# A nanobody against ribosomal protein bL28

The target was bL28, a protein of the large ribosomal subunit of Mesorhizobium japonicum. Its site comprised strands, a neighboring helical surface and adjoining loops.

Target sequence: MSRTCELTAKAVQTGNNVSHANNKTKRRFLPNLVNVTLISEALNQNVRLRISANALRSVEHRGGLDAFLAKADVKELSQRARLLKKQIAKKLAEQVAA

Starting nanobody: QVQLVESGGGLVQAGDSLRVSCAGSGFSSSFKTMGWFRQAPGKEREFVASITINGRTNYADSVRGRFTISRDNAESMMYLQMNSLKPEDTAVYYCAASRYFFDEVELEELYLYWGQGTQVTVSS

Co-folded model of the target and the binder:
Amino acid sequence: MSRTCELTAKAVQTGNNVSHANNKTKRRFLPNLVNVTLISEALNQNVRLRISANALRSVEHRGGLDAFLAKADVKELSQRARLLKKQIAKKLAEQVAA
Amino acid sequence: QVQLVESGGGLVQAGDSLRVSCAGSGFSSSFKTMGWFRQAPGKEREFVASITINGRTNYADSVRGRFTISRDNAESMMYLQMNSLKPEDTAVYYCAASRYFFDEVELEELYLYWGQGTQVTVSS
């Protein structure tokens, strides 16, 4: 299927159903992904991601990309986000061992 | 919590100039992208201009060449200089901000901080 948000995975489907948005609007448009640059302070780098506006609001609510990934359940993360979470955890572990 | 406050709106005649300002307490390095949106009576809010912390600007076609966005990061101020005003520029002008860079600068959903707006009225 088409690519989804690079932070959050779609919810795991039960059975074979494909979920459609049930919100009716006069215009019936679908949410879009947007290209955003976030910063990982732990990795000291900019991370360019294609994410939903909802995911961006979640990042802001949790206090940034590193904090978001630290609290996130791995099941709810995209593949790219899981890799970032691992990289950040490894970097932080190296800092504590030093 | 950061608050954005617009000022400088008013009543002017067509062809006049006006500068609106946006102040935000403690925002200078936090907001990577800032912008101006406007809403005329009975219309949807529309993008006017954006500026990044690095000085990169974007303008809606309807204002390009007439409006100039700027920011003073040291004073935590953003400005919109509006020249050659037309009656169709009449609207409430909103200051907006985000802590992030993004490509789709015209999408209001990506701006997470908003002012209350300042009225600009252009009479013919």

All structures and binding effects here were computed, not measured. Numbering is sequential along each chain and follows no antibody scheme. Each trial mutated the template, meaning the best binder so far, and mutations lay in CDR3 unless noted.

## The CDR3 contact surface

Trial 1 made Leu112Glu, replacing a leucine that rested against target Arg57 and Glu60. This form was predicted to perform worse than the template. The new carboxylate sat near Glu60, which lost its salt bridge to binder Arg99 and its hydrogen bond to binder Tyr100. Charge repulsion was the likely cause.

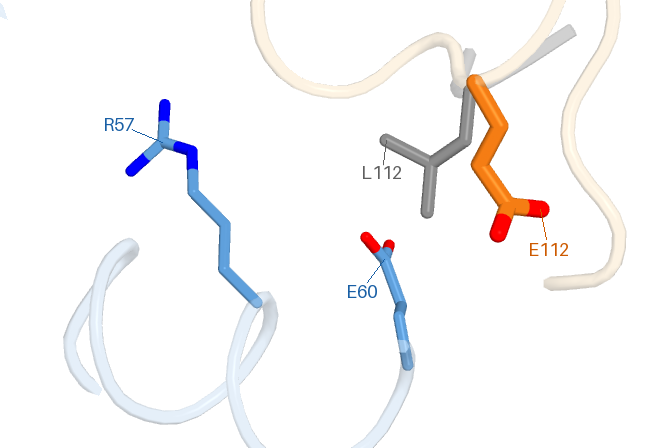
Leu112Glu beside target Arg57 and Glu60, with the old side chain gray, the new one orange and target residues blue. Here and below, any dashes link polar atoms that lie close in one sampled model; the text follows the consensus of the predictions, so the two can differ.

Trial 2 combined Glu104Tyr, Leu107Pro and Glu109Asp. Glu104 had touched target Val34 and hydrogen-bonded to Asn35, Leu107 had grazed Val34, and the Glu109 backbone had bonded to target Arg57. With these mutations, the binder was modelled to bind far more loosely. No reliable pose emerged, so contacts could not explain the loss.

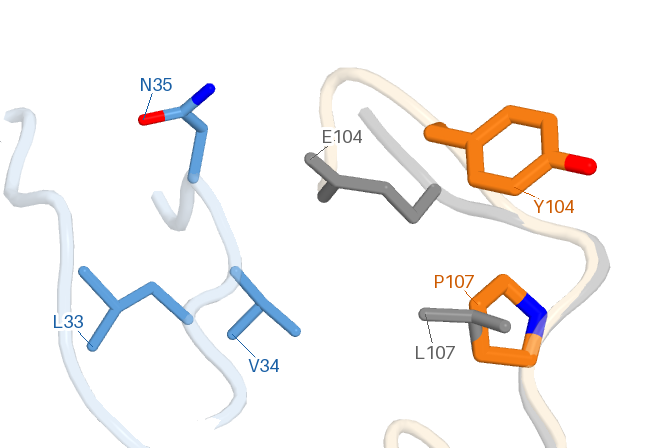
Glu104Tyr and Leu107Pro with target Leu33, Val34 and Asn35.

Trial 3 made Phe101Gln, where the binder's backbone paired with that of target Thr37. Placed in the template, it left predicted binding about where it was, and was not kept. The hydrogen bond persisted, suggesting that the main chain mattered more here than the ring.

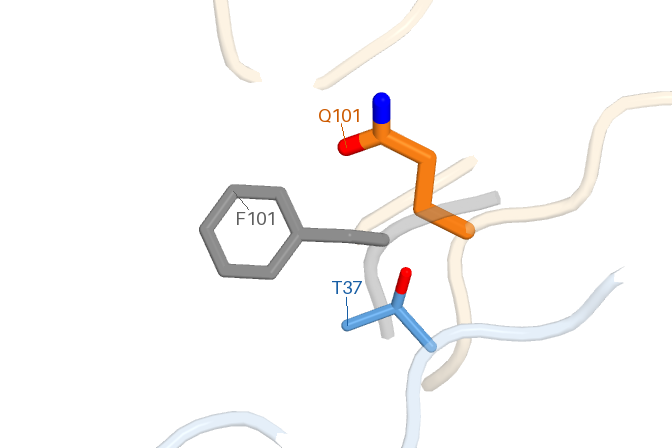
Phe101Gln beside target Thr37.

Trial 4, Phe102Trp, enlarged a ring lying against target Val36. Carrying it, the nanobody was expected to be a far weaker binder than the template. Its placement became uncertain, perhaps because the indole needed more room than the site offered.

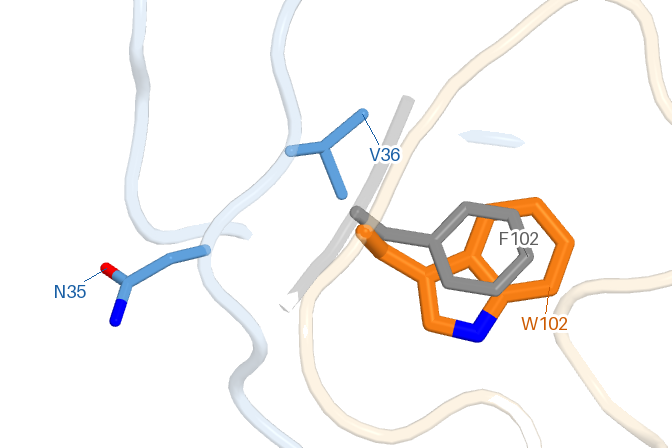
Phe102Trp with target Asn35 and Val36.

Trial 5 made Glu109Leu, at the residue whose backbone bonded to target Arg57. Predicted affinity decreased. The leucine touched target Leu30, but the hydrogen bond disappeared, and the nonpolar contact apparently did not compensate.

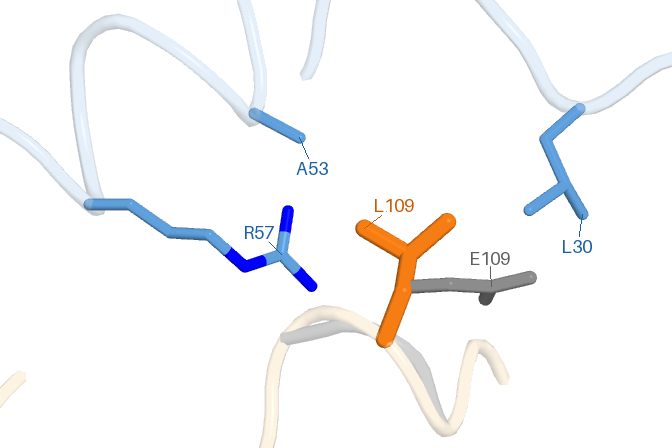
Glu109Leu with target Leu30, Ala53 and Arg57, the old binder overlaid on the new pose.

## The strand edge and neighboring helix

Trial 6, Tyr100Phe, removed the hydroxyl from a residue that contacted target Val36, Leu38, Leu56 and Glu60 and hydrogen-bonded to the last. This form performed worse than the template in prediction. The ring retained only Leu38 and Leu56, suggesting that the hydroxyl helped seat it in this version of the loop.

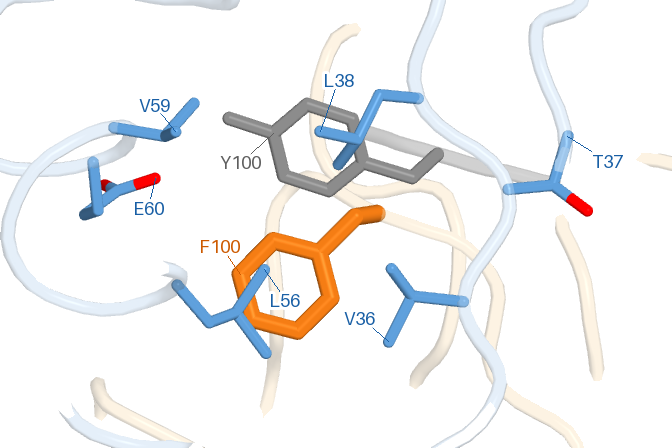
Tyr100Phe among target Val36, Leu38, Leu56 and Glu60.

Trial 7 made Asp103Pro. The aspartate had lain against target Asn35, paired with its backbone and formed a salt bridge with target Arg48. With proline in place, the binder was predicted to bind more loosely. Both polar links vanished, as did some neighboring packing. Proline has neither an amide hydrogen nor a charge, which probably explained the loss.

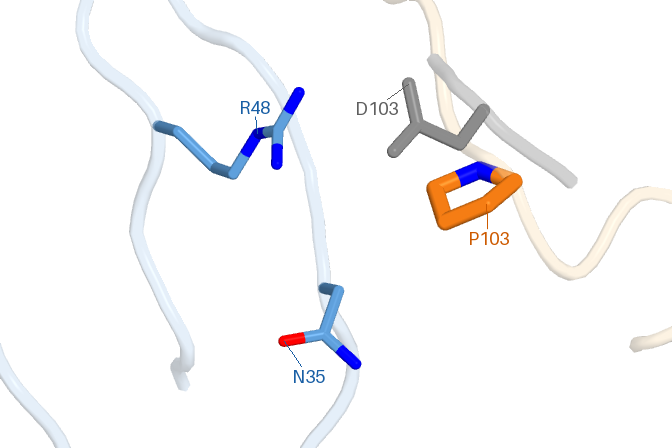
Asp103Pro with target Asn35 and Arg48.

Trial 8, Asp103Gln, replaced the same aspartate with a longer, neutral side chain. It shifted computed binding unfavorably. The contacts with target Asn35 survived while the Arg48 salt bridge did not, pointing to a contribution from the negative charge itself.

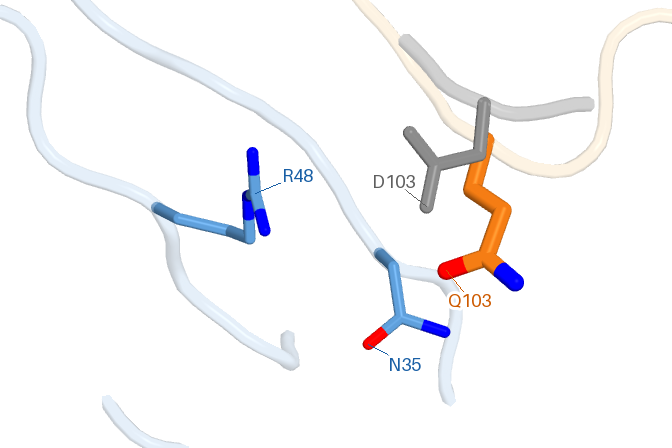
Asp103Gln with target Asn35 and Arg48.

Trial 9 made Leu112Phe, again at the leucine against target Arg57 and Glu60. Carrying it, the nanobody was expected to be a stronger binder, and it became the template. The ring kept both contacts and reached target Leu56, plausibly covering more nonpolar surface on the helix.

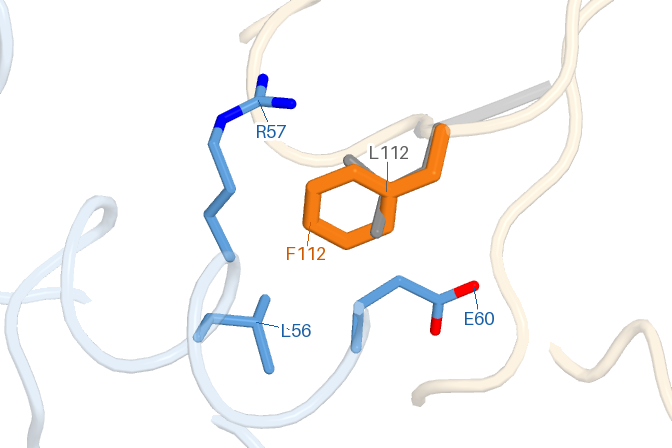
Leu112Phe against target Leu56, Arg57 and Glu60.

## Around target Glu60

Trial 10 combined Tyr100Thr, Glu104Thr and Glu108Leu. Tyr100 had contacted target Leu38, Leu56 and Glu60, Glu104 had engaged target Val34 and Asn35, and Glu108 had no lasting partner. Predicted affinity was roughly maintained, and the template stood. In a different pose, Thr100 hydrogen-bonded to Glu60, while Thr104 met target Val36 and bonded to the Thr37 backbone. These strand contacts may have offset the lost ring.

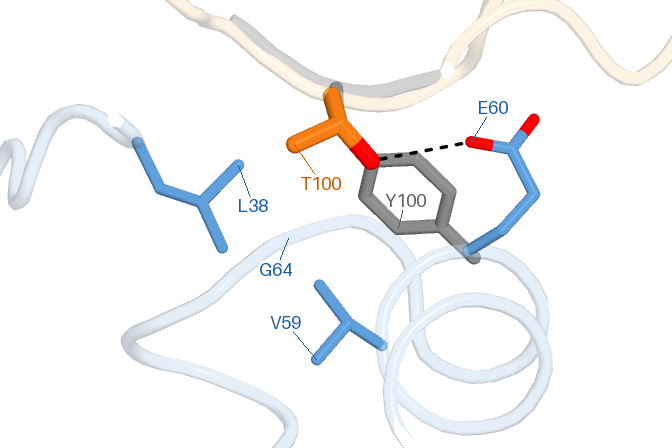
Tyr100Thr with target Leu38, Val59 and Glu60, the old binder overlaid on the new pose.

Trial 11 combined Arg99Asn, Tyr100Met and Phe112Met. Arg99 had formed a salt bridge with target Glu60, and both rings had touched target Leu56 and Glu60. This form was predicted to perform far worse than the template. The pose changed, with Asn99 hydrogen-bonding to Glu60 and both methionines lying on the helix. Losing the charge and the rings may have been costly, though their effects were inseparable.

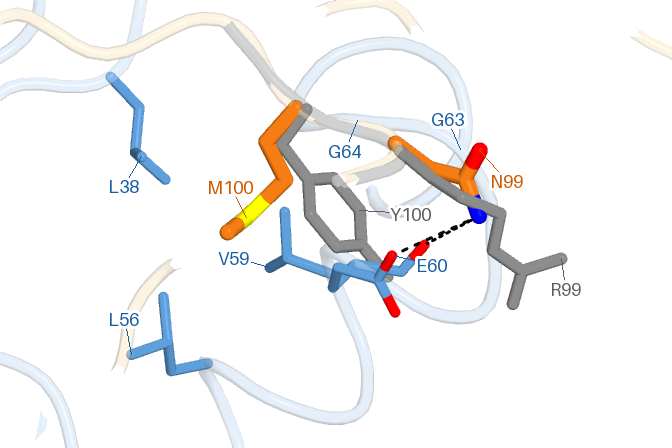
Tyr100Met and Arg99Asn with target Leu56, Val59, Glu60 and Gly63, the old binder overlaid on the new pose.

Trial 12 combined Tyr100Phe, Glu104Asp and Phe112Tyr. Tyr100 had hydrogen-bonded to target Glu60 and Glu104 to target Asn35, while Phe112 had covered target Leu56, Arg57 and Glu60. With these mutations, the binder was modelled to bind more tightly, and all three entered the template.

Phe100 now touched target Val59 as well as Leu38, Leu56 and Glu60. Tyr112 left Leu56 and hydrogen-bonded to target His61, while Asp104 only brushed target Val34. Binder Lys32, in CDR1, reached target Ile39. Glu60 gained hydrogen bonds from binder Ser98 and the Arg99 backbone but lost that from Tyr113. This rearrangement may explain why Tyr100Phe, unfavorable alone earlier, was accommodated, but no single mutation could be credited.

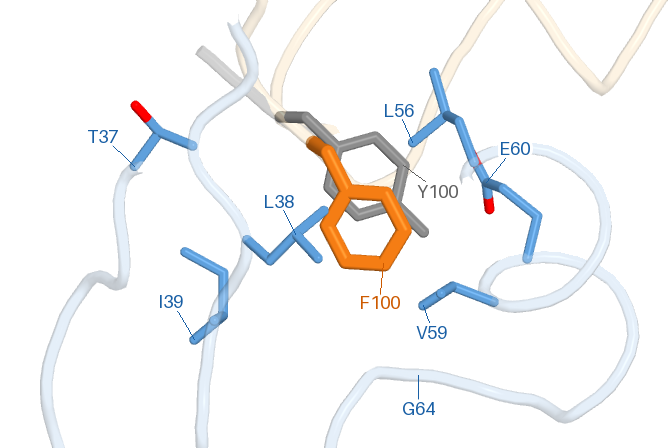
Tyr100Phe among target Leu38, Leu56, Val59 and Glu60.

Trial 13 made Arg99Pro. The arginine had held target Glu60 through both charge and backbone, and had bonded to the backbone of target Gly63. The mutation shifted predicted binding very unfavorably. Proline scarcely reached Glu60, and binder Ser98 and Tyr112 lost their hydrogen bonds to the target, suggesting that Arg99 supported the surrounding polar network.

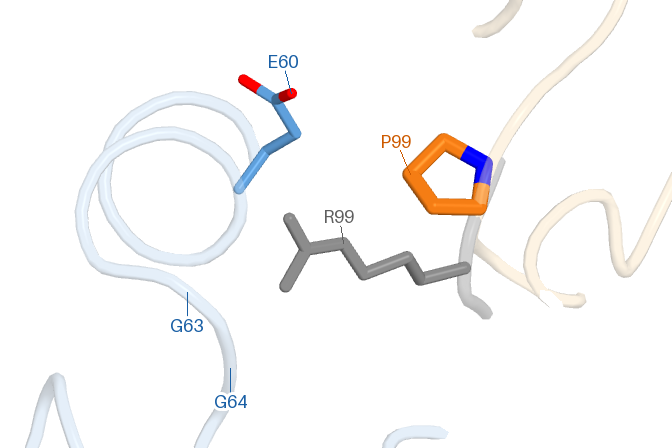
Arg99Pro with target Glu60, Gly63 and Gly64.

## The nonpolar patch and its rim

Trial 14 combined Phe100Asn, Leu107Ile and Leu110Ile. Phe100 had sat among target Leu38, Leu56, Val59 and Glu60, Leu107 against target Pro31, and Leu110 against target Val34 and Leu56. Carrying these, the nanobody was expected to be a far weaker binder. The pose shifted, none of the new residues reached Leu56 or Pro31, and binder Arg99 lost its salt bridge. A hydrogen bond from Asn100 to Glu60 apparently could not make up the difference.

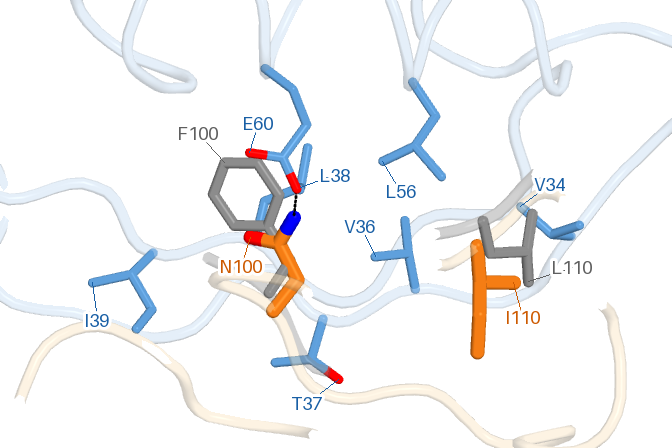
Phe100Asn and Leu110Ile with target Val34, Val36, Leu38, Leu56 and Glu60.

Trial 15 combined Asp103Ser, Leu110Tyr and Tyr112Phe. Asp103 had engaged target Asn35 and Arg48, Leu110 had touched target Val34 and Leu56, and Tyr112 had bonded to target His61. Predicted affinity decreased sharply. In a shifted pose, Ser103 met target Thr37, Tyr110 met Val36 and Leu56, and Phe112 stayed on the helix. Losing the Asn35, Arg48 and His61 bonds probably outweighed gains elsewhere, including a salt bridge from binder Lys32 to target Glu41.

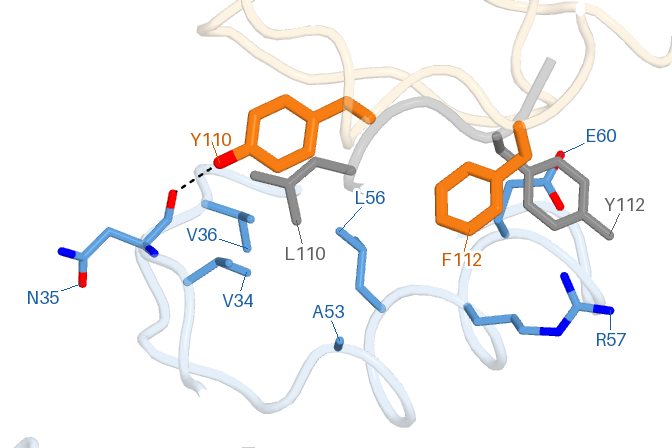
Tyr112Phe and Leu110Tyr with target Val34, Val36, Leu56, Arg57 and Glu60.

Trial 16 combined Lys32Tyr in CDR1 with Phe101Tyr and Tyr112Leu. Lys32 had touched target Ile39, Phe101 had paired with target Thr37, and Tyr112 had contacted target Arg57, Glu60 and His61. This form was computed to perform far worse than the template. Without a dependable pose, the cause remained unresolved.

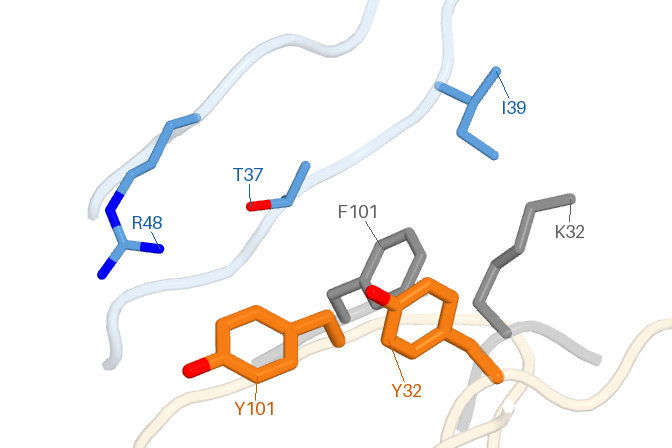
Phe101Tyr and Lys32Tyr with target Thr37, Ile39 and Arg48.

## The whole interface

The best design came from trial 12 and differed from the start by Tyr100Phe, Glu104Asp and Leu112Tyr. It was predicted to bind far better than the starting nanobody, with a confidently modelled interface.

Final sequence: QVQLVESGGGLVQAGDSLRVSCAGSGFSSSFKTMGWFRQAPGKEREFVASITINGRTNYADSVRGRFTISRDNAESMMYLQMNSLKPEDTAVYYCAASRFFFDDVELEELYYYWGQGTQVTVSS

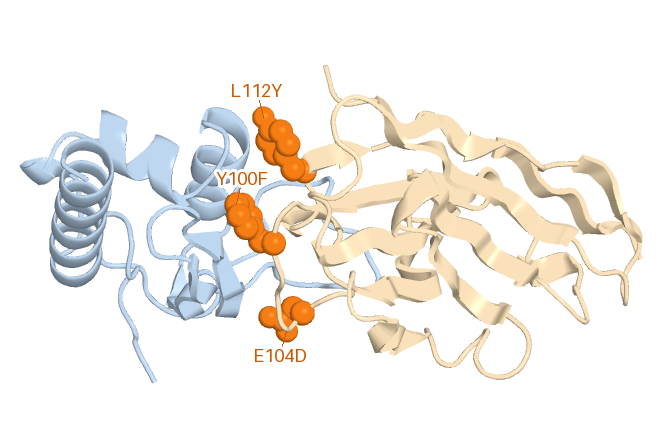
The final complex, with the target pale blue, the binder pale orange and side chains that differ from the start as orange spheres.

The predictions favored a CDR3 spanning the target's strand and helix. Along the strand, binder positions 101 and 103 paired with the backbones of target Thr37 and Asn35. Position 101 tolerated glutamine, whereas 103 did best as aspartate facing target Arg48. At the helix, the predictions favored binder Arg99 against target Glu60 and an aromatic residue at 112, with tyrosine also bonding to target His61. Binder Phe100, Phe102 and Leu110 covered the nonpolar patch between, although Phe100 was favored only alongside its companion mutations.

The predictions argued against an acid at binder position 112, proline at 99 or 103, a neutral residue at 103, tryptophan at 102 and leucine at 109.